User: The target is a bacterial toxin-antitoxin system's antitoxin component, a ribbon-helix-helix domain protein.

Target sequence: MMTFKDRYLAGEVEFEAIDDYVEEWNGSDDPRTLAQFLGLNEEEEDVWIEESDEALQALLDSKK

Starting antibody Fv, numbered sequentially along each chain: VH: EVQLVESGGGLVQPGGSLRLSCAASGFNVGRRRIHWVRQAPGKGLEWVAYIRPSRGSTSYADSVKGRFTISADTSKNTAYLQMNSLRAEDTAVYYCARVSLRLLYSLDYWGQGTLVTVSS VL: DIQMTQSPSSLSASVGDRVTITCRASQSINRNLAWYQQKPGKAPKLLIYSTSSLASGVPSRFSGSRSGTDFTLTISSLQPEDFATYYCQQSYNLPYGITFGQGTKVEIK

Structure prediction before any mutation:
């Protein structure tokens, strides 16, 4: 199943759609971490947690 | 710097109306869920409502359904709480707060609060 | 609707004491619990999210843990600035909103 990161980098969803994925994970018993569920690597997770949503978006955009 | 500033509180008679504003800076209110949380004098925190402006999604506590309406104007970067049919038990400090997705829907920034007093 | 039952409602403690506050959810909320600190006249401040993760800038004397639907906030060595009221908050079923515990006031002995 494609992750948020896969769909975002493919241009299929806008960044704010990340909320839909977080909500799905938050309301589930998924054994993955949130970062795993979103498809984020360690660097991307660290930027998101330590800085901001906007910082994560900028990092992902640099990989397009 | 992220900041939320509430305004519009005041003294109102039972059955009256007030509109509270939550002016945001340092982030785009259209990209974040915003909550209103109230606290009656000497009491605990009570969730009131939230909005997800990008989808127009809203939710309300049972105690305010049908009387309160949350909205957002992304062009003014401001959320609103329209309070109608006010009652004495609505007397509280009203806070707006921003959702953090990375912190699993916890409320990472809060305004200073605005006092609403419903009294004859 | 998910109810959060917090205990005790108040406690008295001295600087240096270990303080434990509990919060019980009426149903499973998985790990989706946050803790807030509130001082008089101020807005609440996030301390802990996802049961046990410290928010930025929060001292390591704060910790959180879970056993089933019972959640615990621990202050390992109480400091003068920790005298405040503490609230838990669930965010498991967001379409139905969030719920706070009723609060625990930590007072100087």
């Amino acid at each position: 199943m494609m992750t948020f990161k896969d769909r975002y980098l493919a241009g299929e969803v806008e960044f704010e759609a990340i909320d839909d994925y977080v909500e799905e994970w938050n309301g589930s018993d998924d054994p993955r971490t949130l970062a795993q569920f979103l498809g984020l690597n360690e660097e991307e997770e660290d930027v998101w947690i330590e800085e901001s949503d906007e910082a994560l978006q900028a990092l992902l955009d640099s990989k397009k | 710097e992220v900041q939320l500033v509430e305004s519009g509180g005041g003294l109102v008679q039972p059955g009256g109306s007030l509109r509270l504003s939550c002016a945001a800076s340092g982030f785009n209110v259209g990209r974040r869920r915003i909550h209103w949380v109230r606290q009656a004098p000497g009491k605990g925190l009570e969730w009131v409502a939230y909005i997800r402006p990008s989808r127009g999604s809203t939710s309300y506590a049972d105690s305010v359904k049908g009387r309160f309406t949350i909205s957002a104007d992304t062009s003014k970067n401001t959320a609103y709480l329209q309070m109608n049919s006010l009652r004495a038990e609505d007397t509280a400090v009203y806070y707006c707060a921003r959702v953090s997705l990375r912190l699993l829907y916890s409320l990472d920034y809060w305004g200073q609060g605005t006092l609403v007093t419903v009294s004859s | 609707d998910i109810q959060m039952t917090q205990s005790p409602s108040s406690l008295s403690a001295s600087v240096g004491d270990r303080v434990t506050i509990t919060c019980r959810a009426s149903q499973s909320i998985n790990r989706n619990l946050a803790w807030y600190q509130q001082k008089p006249g101020k807005a609440p401040k996030l301390l802990i999210y996802s049961t046990s993760s410290l928010a930025s800038g929060v001292p390591s004397r704060f910790s959180g843990s879970r056993s089933g639907t019972d959640f615990t906030l621990t202050i390992s060595s109480l400091q003068p600035e920790d005298f405040a009221t503490y609230y838990c908050q669930q965010s498991y079923n967001l379409p139905y909103g969030i719920t706070f515990g009723q609060g625990t006031k930590v007072e100087i002995k």

Reply: All structures and changes in binding discussed here are computed, and none is confirmed by measurement.

User: The first trial combines S to I at heavy position 54, in CDR-H2, with R to Y at heavy position 102, in CDR-H3. Heavy S54 hydrogen-bonds to and rests against target E16. Heavy R102 lies against target W48, I49 and S52 and hydrogen-bonds to the I49 backbone. What happens?

Reply: The pair ranks level with the starting design, which remains the reference, meaning the best design so far. Heavy I54 still touches E16 but cannot hydrogen-bond through its side chain. Heavy Y102 keeps the W48 and I49 contacts and bonds to target E45. The substitutions could each be neutral or could offset one another.

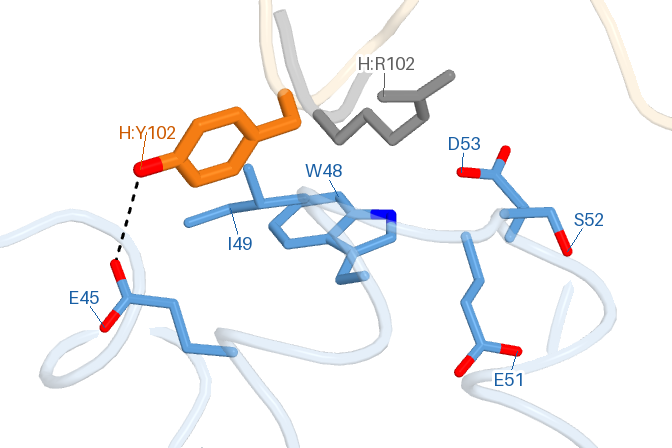
Heavy R to Y at position 102, with the old side chain in gray, the new one in orange and target residues including E45, W48 and I49 in blue. The close-ups each come from a single predicted structure, whose polar contacts are dashed; the text counts only contacts that most of the models share.

User: What about N to G at light position 30? This CDR-L1 asparagine only grazes S28, in a target loop.

Reply: Predicted binding is essentially unchanged, so the reference stays. The glycine makes no lasting contact with the target, which suggests the asparagine contributes little in this design.

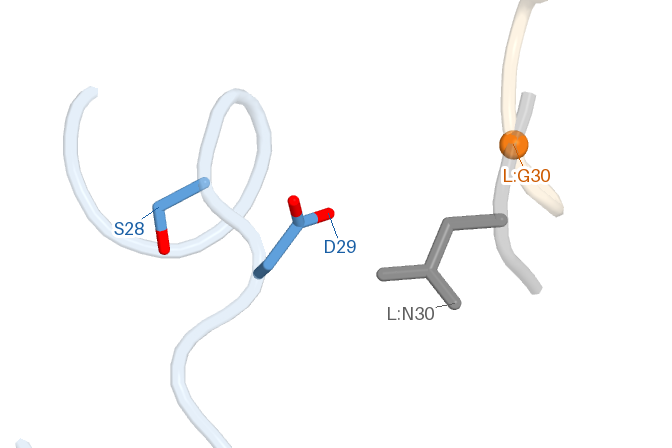
Light N to G at position 30, near target S28 and D29.

User: In the same loop, light N32 hydrogen-bonds to target N26. How does N to F at position 32 fare?

Reply: It ranks far lower than the reference and is dropped. No reliable binding arrangement emerges, so there are no new contacts to describe. A phenyl ring cannot replace the hydrogen bond and may be too bulky for this spot.

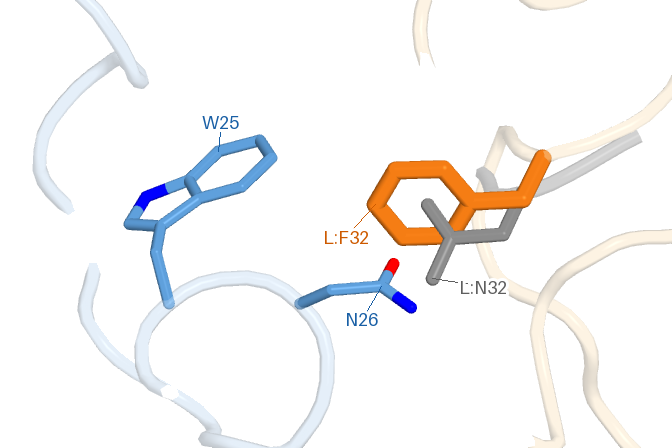
Light N to F at position 32, with target W25 and N26.

User: Light R31 rests against target W25. What does R to K at position 31 do?

Reply: The ranking hardly moves, and the arginine stays. The lysine only brushes W25, so close contact between this position and the indole ring seems dispensable.

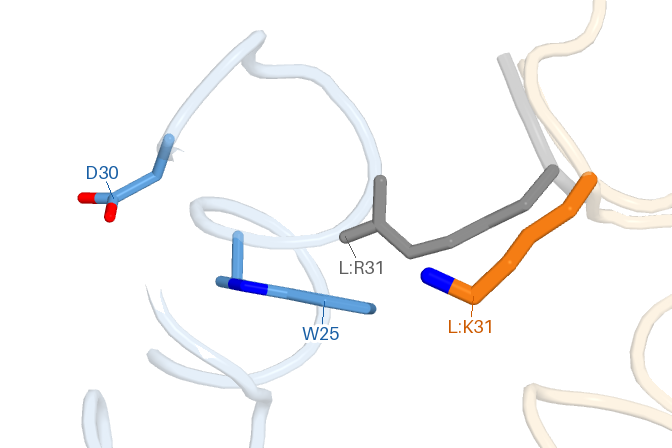
Light R to K at position 31, with target W25 and D30.

User: Back at heavy R102, which touches target W48, I49 and S52 and bonds to the I49 backbone, what about R to V at position 102?

Reply: This substitution is predicted to boost binding, and it becomes the reference. Valine keeps the contacts with W48 and I49 while giving up the rest. Those helical residues are hydrophobic, so a compact nonpolar side chain plausibly suits them better than a long charged one. Contacts at target E16 also rearrange: its salt bridge passes from heavy R52 to heavy R31, heavy R52 bonds to its backbone, and heavy S54 loses its hydrogen bond.

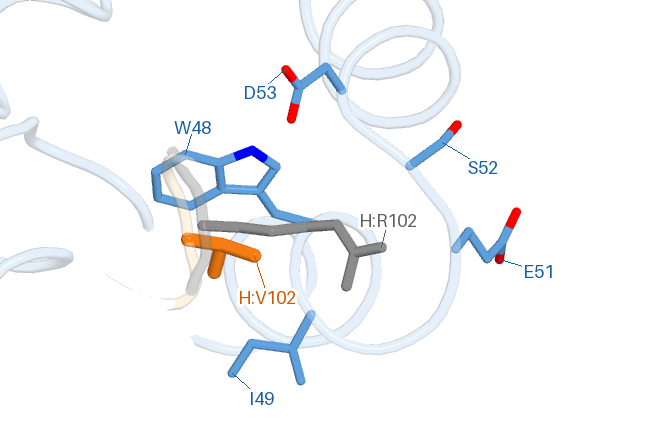
Heavy R to V at position 102, with target residues including W48, I49 and S52.

User: With heavy V102 in place, light R31 still leans on target W25. What comes of R to Q at position 31?

Reply: It performs on a par with the reference in silico and is not kept. The glutamine has no persistent target contact. Together with the lysine result, this suggests that neither the positive charge nor the W25 contact matters much here.

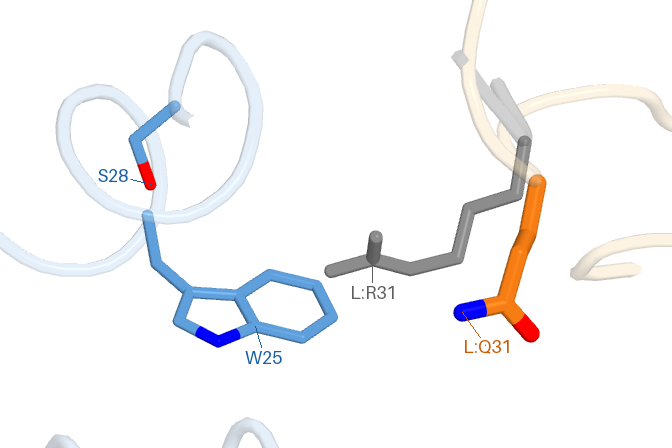
Light R to Q at position 31, with target W25 and S28.

User: Heavy V102 sits against target W48 and I49. How does V to A at position 102 compare?

Reply: Alanine outperforms valine in silico and is carried forward. It touches both residues, and neighbouring heavy L101 now reaches W48 as well. A smaller side chain may let CDR-H3 settle closer to the helix. That reading fits the whole series, in which alanine leads valine, valine leads arginine, and bulky tyrosine brings no gain as part of a pair.

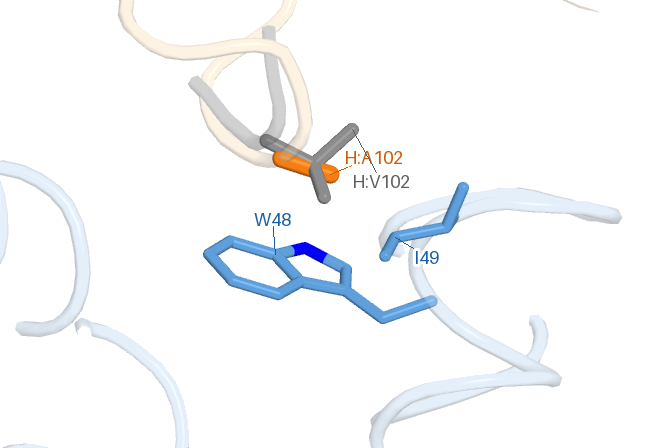
Heavy V to A at position 102, with target W48 and I49.

User: Next door, heavy L103 makes only glancing contact with target I49. What about L to R at position 103?

Reply: The two rank about equally, so leucine remains. The arginine hydrogen-bonds to the I49 backbone, and light S56 gains a bond to target E50. The cost of ordering and desolvating a flexible charged side chain may cancel those gains.

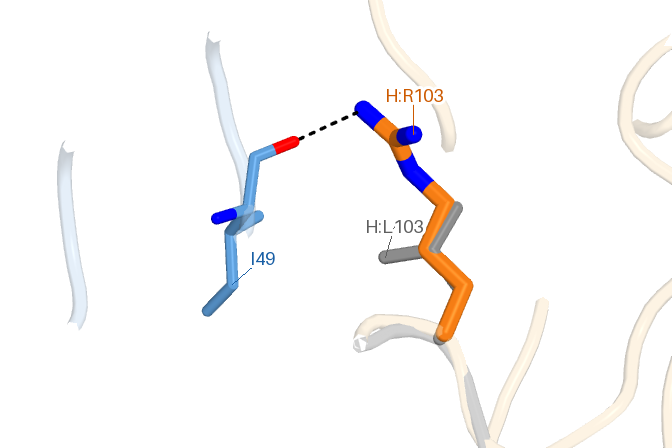
Heavy L to R at position 103, with target I49.

User: Now take R to K at heavy position 31 together with N to F at light position 30. Heavy R31, in CDR-H1, lies against target E16, forms a salt bridge with it and hydrogen-bonds to target Q57. In the current reference, light N30 bonds to the backbone of target S28.

Reply: Together they are predicted to diminish binding sharply, and neither is kept. Heavy K31 preserves the E16 interactions but loses Q57, perhaps because lysine lacks arginine's reach and spread of donors. Light F30 trades the S28 bond for contact with target D29, an acidic residue poorly matched to a phenyl ring. Either substitution, or both, could be responsible.

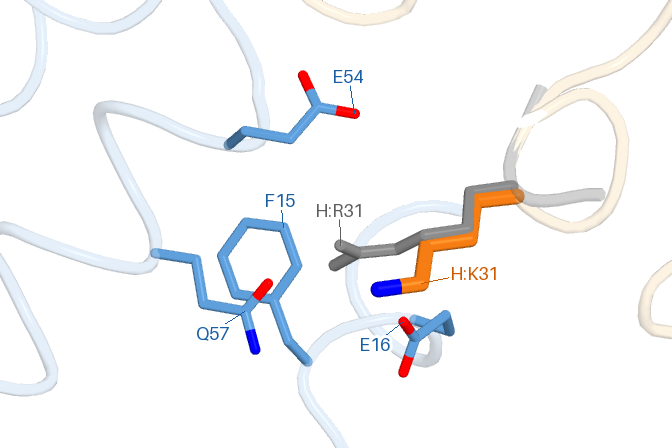
Heavy R to K at position 31, with target F15, E16, E54 and Q57.

User: Heavy R32, also in CDR-H1, forms salt bridges with target D53 and E54. What is the effect of R to L at position 32?

Reply: The variant underperforms by a wide margin in silico, so the arginine stays. Leucine just skims D53 and cannot pair with either carboxylate. Further away, heavy R52 loses its salt bridge to target D20 and heavy Y105 its hydrogen bonds to target D19, although heavy L101 gains contact with target V22. The positive charge probably anchors the loop on this acidic patch and helps position the rest of the interface.

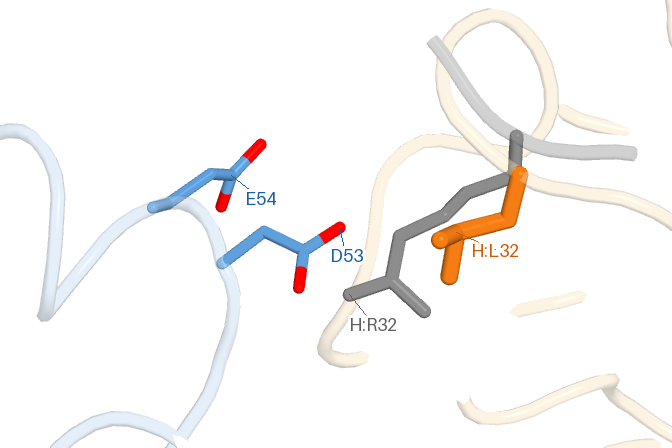
Heavy R to L at position 32, with target D53 and E54.

User: What if the light chain takes both R to Q at position 31 and N to S at position 32? Light R31 rests on target W25, while light N32 hydrogen-bonds to target N26, including its backbone.

Reply: This combination ranks higher and becomes the reference. Light Q31 lies against W25, and light S32 keeps a hydrogen bond to N26, though not to the backbone. The glutamine alone made no clear difference earlier, which points toward the serine, but that was before heavy A102 and the serine is never tested alone. A small polar residue may fit more easily beside N26, in keeping with the phenylalanine result. The contacts themselves do not explain the gain.

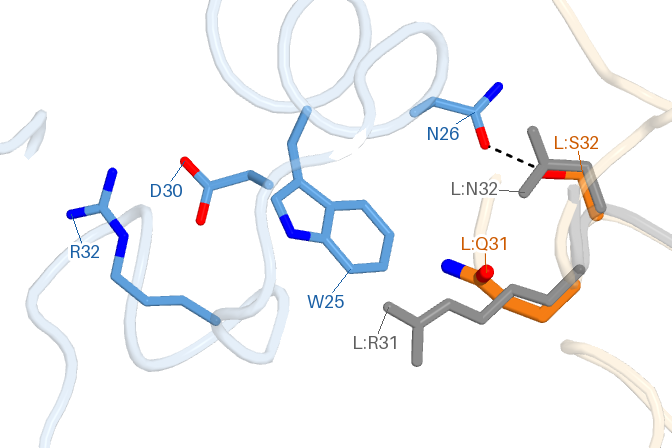
Light R to Q at position 31 and N to S at position 32, with the target's W25, N26, D30 and R32.

User: Heavy L103 still has only a faint contact with target I49. How does L to V at position 103 do?

Reply: It ranks much lower, and leucine is retained. Valine has no stable target contact, heavy L101 loses target W48, and the bonds around target E16 rearrange, while heavy R98 gains a salt bridge to target E54. Losing so faint a contact hardly accounts for the drop. Since arginine is tolerated here, valine's short, beta-branched side chain may disturb the shape of CDR-H3.

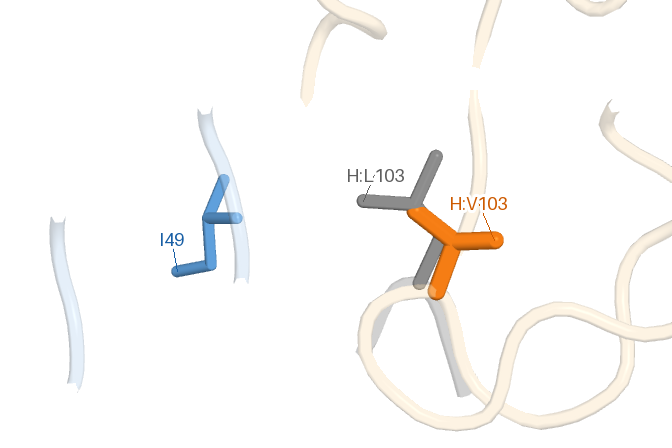
Heavy L to V at position 103, with target I49.

User: Heavy Y105, in CDR-H3, hydrogen-bonds to the target's D19 side chain and the backbone of D19 and E23, and it lies against V22, E23 and N26. What about Y to W at position 105?

Reply: A large loss of binding is predicted, so the reference holds. Tryptophan still covers V22, E23 and N26, but those hydrogen bonds disappear. The site appears to need tyrosine's particular shape and hydroxyl, which a larger aromatic ring cannot supply.

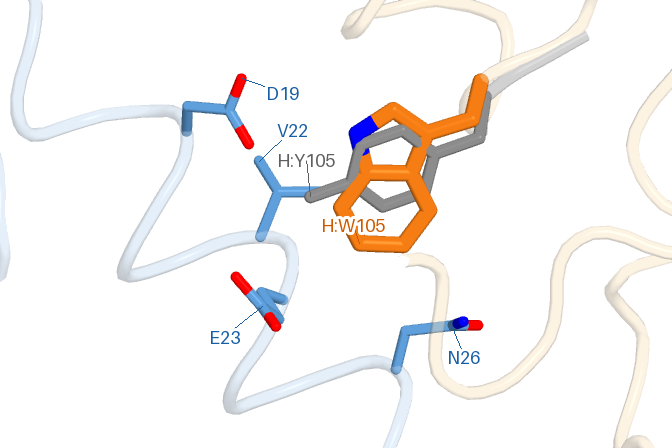
Heavy Y to W at position 105, with target D19, V22, E23 and N26.

User: In CDR-L3, light Y92 lies over target N26 and G27. What does Y to E at position 92 give?

Reply: Glutamate underperforms heavily in silico and is set aside. It scarcely reaches N26, and heavy R31 loses its hold on target E16, which pairs with heavy R52 and heavy S54 instead. The likely cost is twofold: a flat ring no longer covers the backbone at G27, and a negative charge approaches an already acidic target.

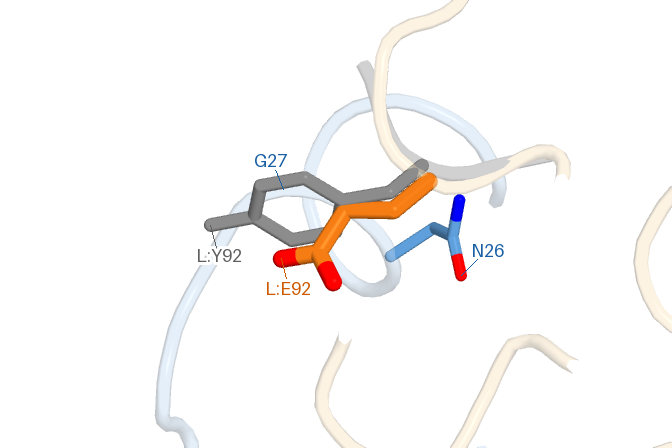
Light Y to E at position 92, with target N26 and G27.

User: Heavy R55, in CDR-H2, forms a salt bridge with target D20. How about R to I at position 55?

Reply: There is no appreciable change in predicted binding, and the arginine stays. Isoleucine makes no sustained contact with the target. Heavy R52 also pairs with D20, which may make this salt bridge redundant.

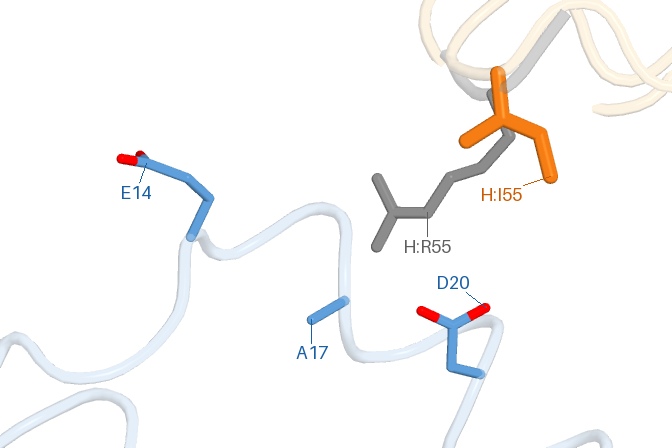
Heavy R to I at position 55, with target E14, A17 and D20.

User: Returning to light Y92 and its contact with target N26 and G27, what about Y to N at position 92?

Reply: Asparagine ranks lower than the reference and is not adopted. It hydrogen-bonds to the N26 backbone, but the ring's contacts are gone. Light N30 also loses its bond to target S28, light Q31 its contact with target W25, and heavy R52 its bond to the target's E16 backbone. The drop is milder than with glutamate, suggesting that losing the ring is costly and that negative charge adds to the cost.

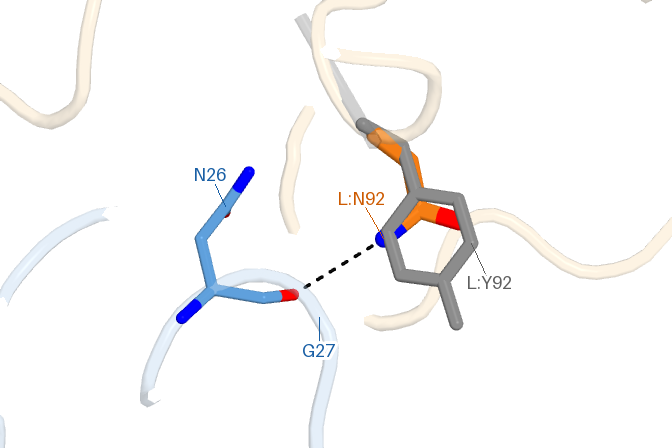
Light Y to N at position 92, with target N26 and G27.

User: Which design is best overall?

Reply: It is the one carrying R to A at heavy position 102, R to Q at light position 31 and N to S at light position 32. It ranks far higher than the starting design, and its interface is predicted with confidence.

Final sequence: VH: EVQLVESGGGLVQPGGSLRLSCAASGFNVGRRRIHWVRQAPGKGLEWVAYIRPSRGSTSYADSVKGRFTISADTSKNTAYLQMNSLRAEDTAVYYCARVSLALLYSLDYWGQGTLVTVSS VL: DIQMTQSPSSLSASVGDRVTITCRASQSINQSLAWYQQKPGKAPKLLIYSTSSLASGVPSRFSGSRSGTDFTLTISSLQPEDFATYYCQQSYNLPYGITFGQGTKVEIK

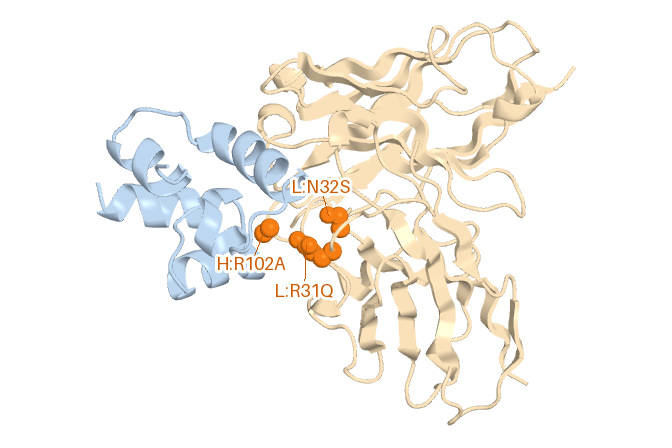
The whole final complex, with the target in pale blue, the binder in pale orange and the side chains that differ from the start as orange spheres.

User: What does this target want from a binder?

Reply: The predictions favor arginines facing its acidic helices. The clearest case is heavy R32, against target D53 and E54. Heavy R33 pairs with target D19 and E23, and heavy R52 with D19 and D20, though neither is varied. Heavy R31 links target E16 and Q57 and may be worth keeping, but it is only changed as part of a pair.

Near target W48 and I49, the predictions favor a small nonpolar residue at heavy position 102, with alanine the best of those tried. The leucines at heavy 101 and 104 supply further hydrophobic contact, with target W48 and W25 respectively. Around target N26, tyrosine is preferred at both heavy 105 and light 92, along with a small hydrogen-bonding residue at light 32, where serine ranks best alongside light Q31. Heavy 55 and light 31 appear more forgiving.

The predictions argue against removing the charge at heavy 32, placing a bulky ring at light 32, shortening heavy 103 to valine, enlarging heavy 105 to tryptophan, or replacing the ring at light 92 with a polar side chain, especially an acidic one.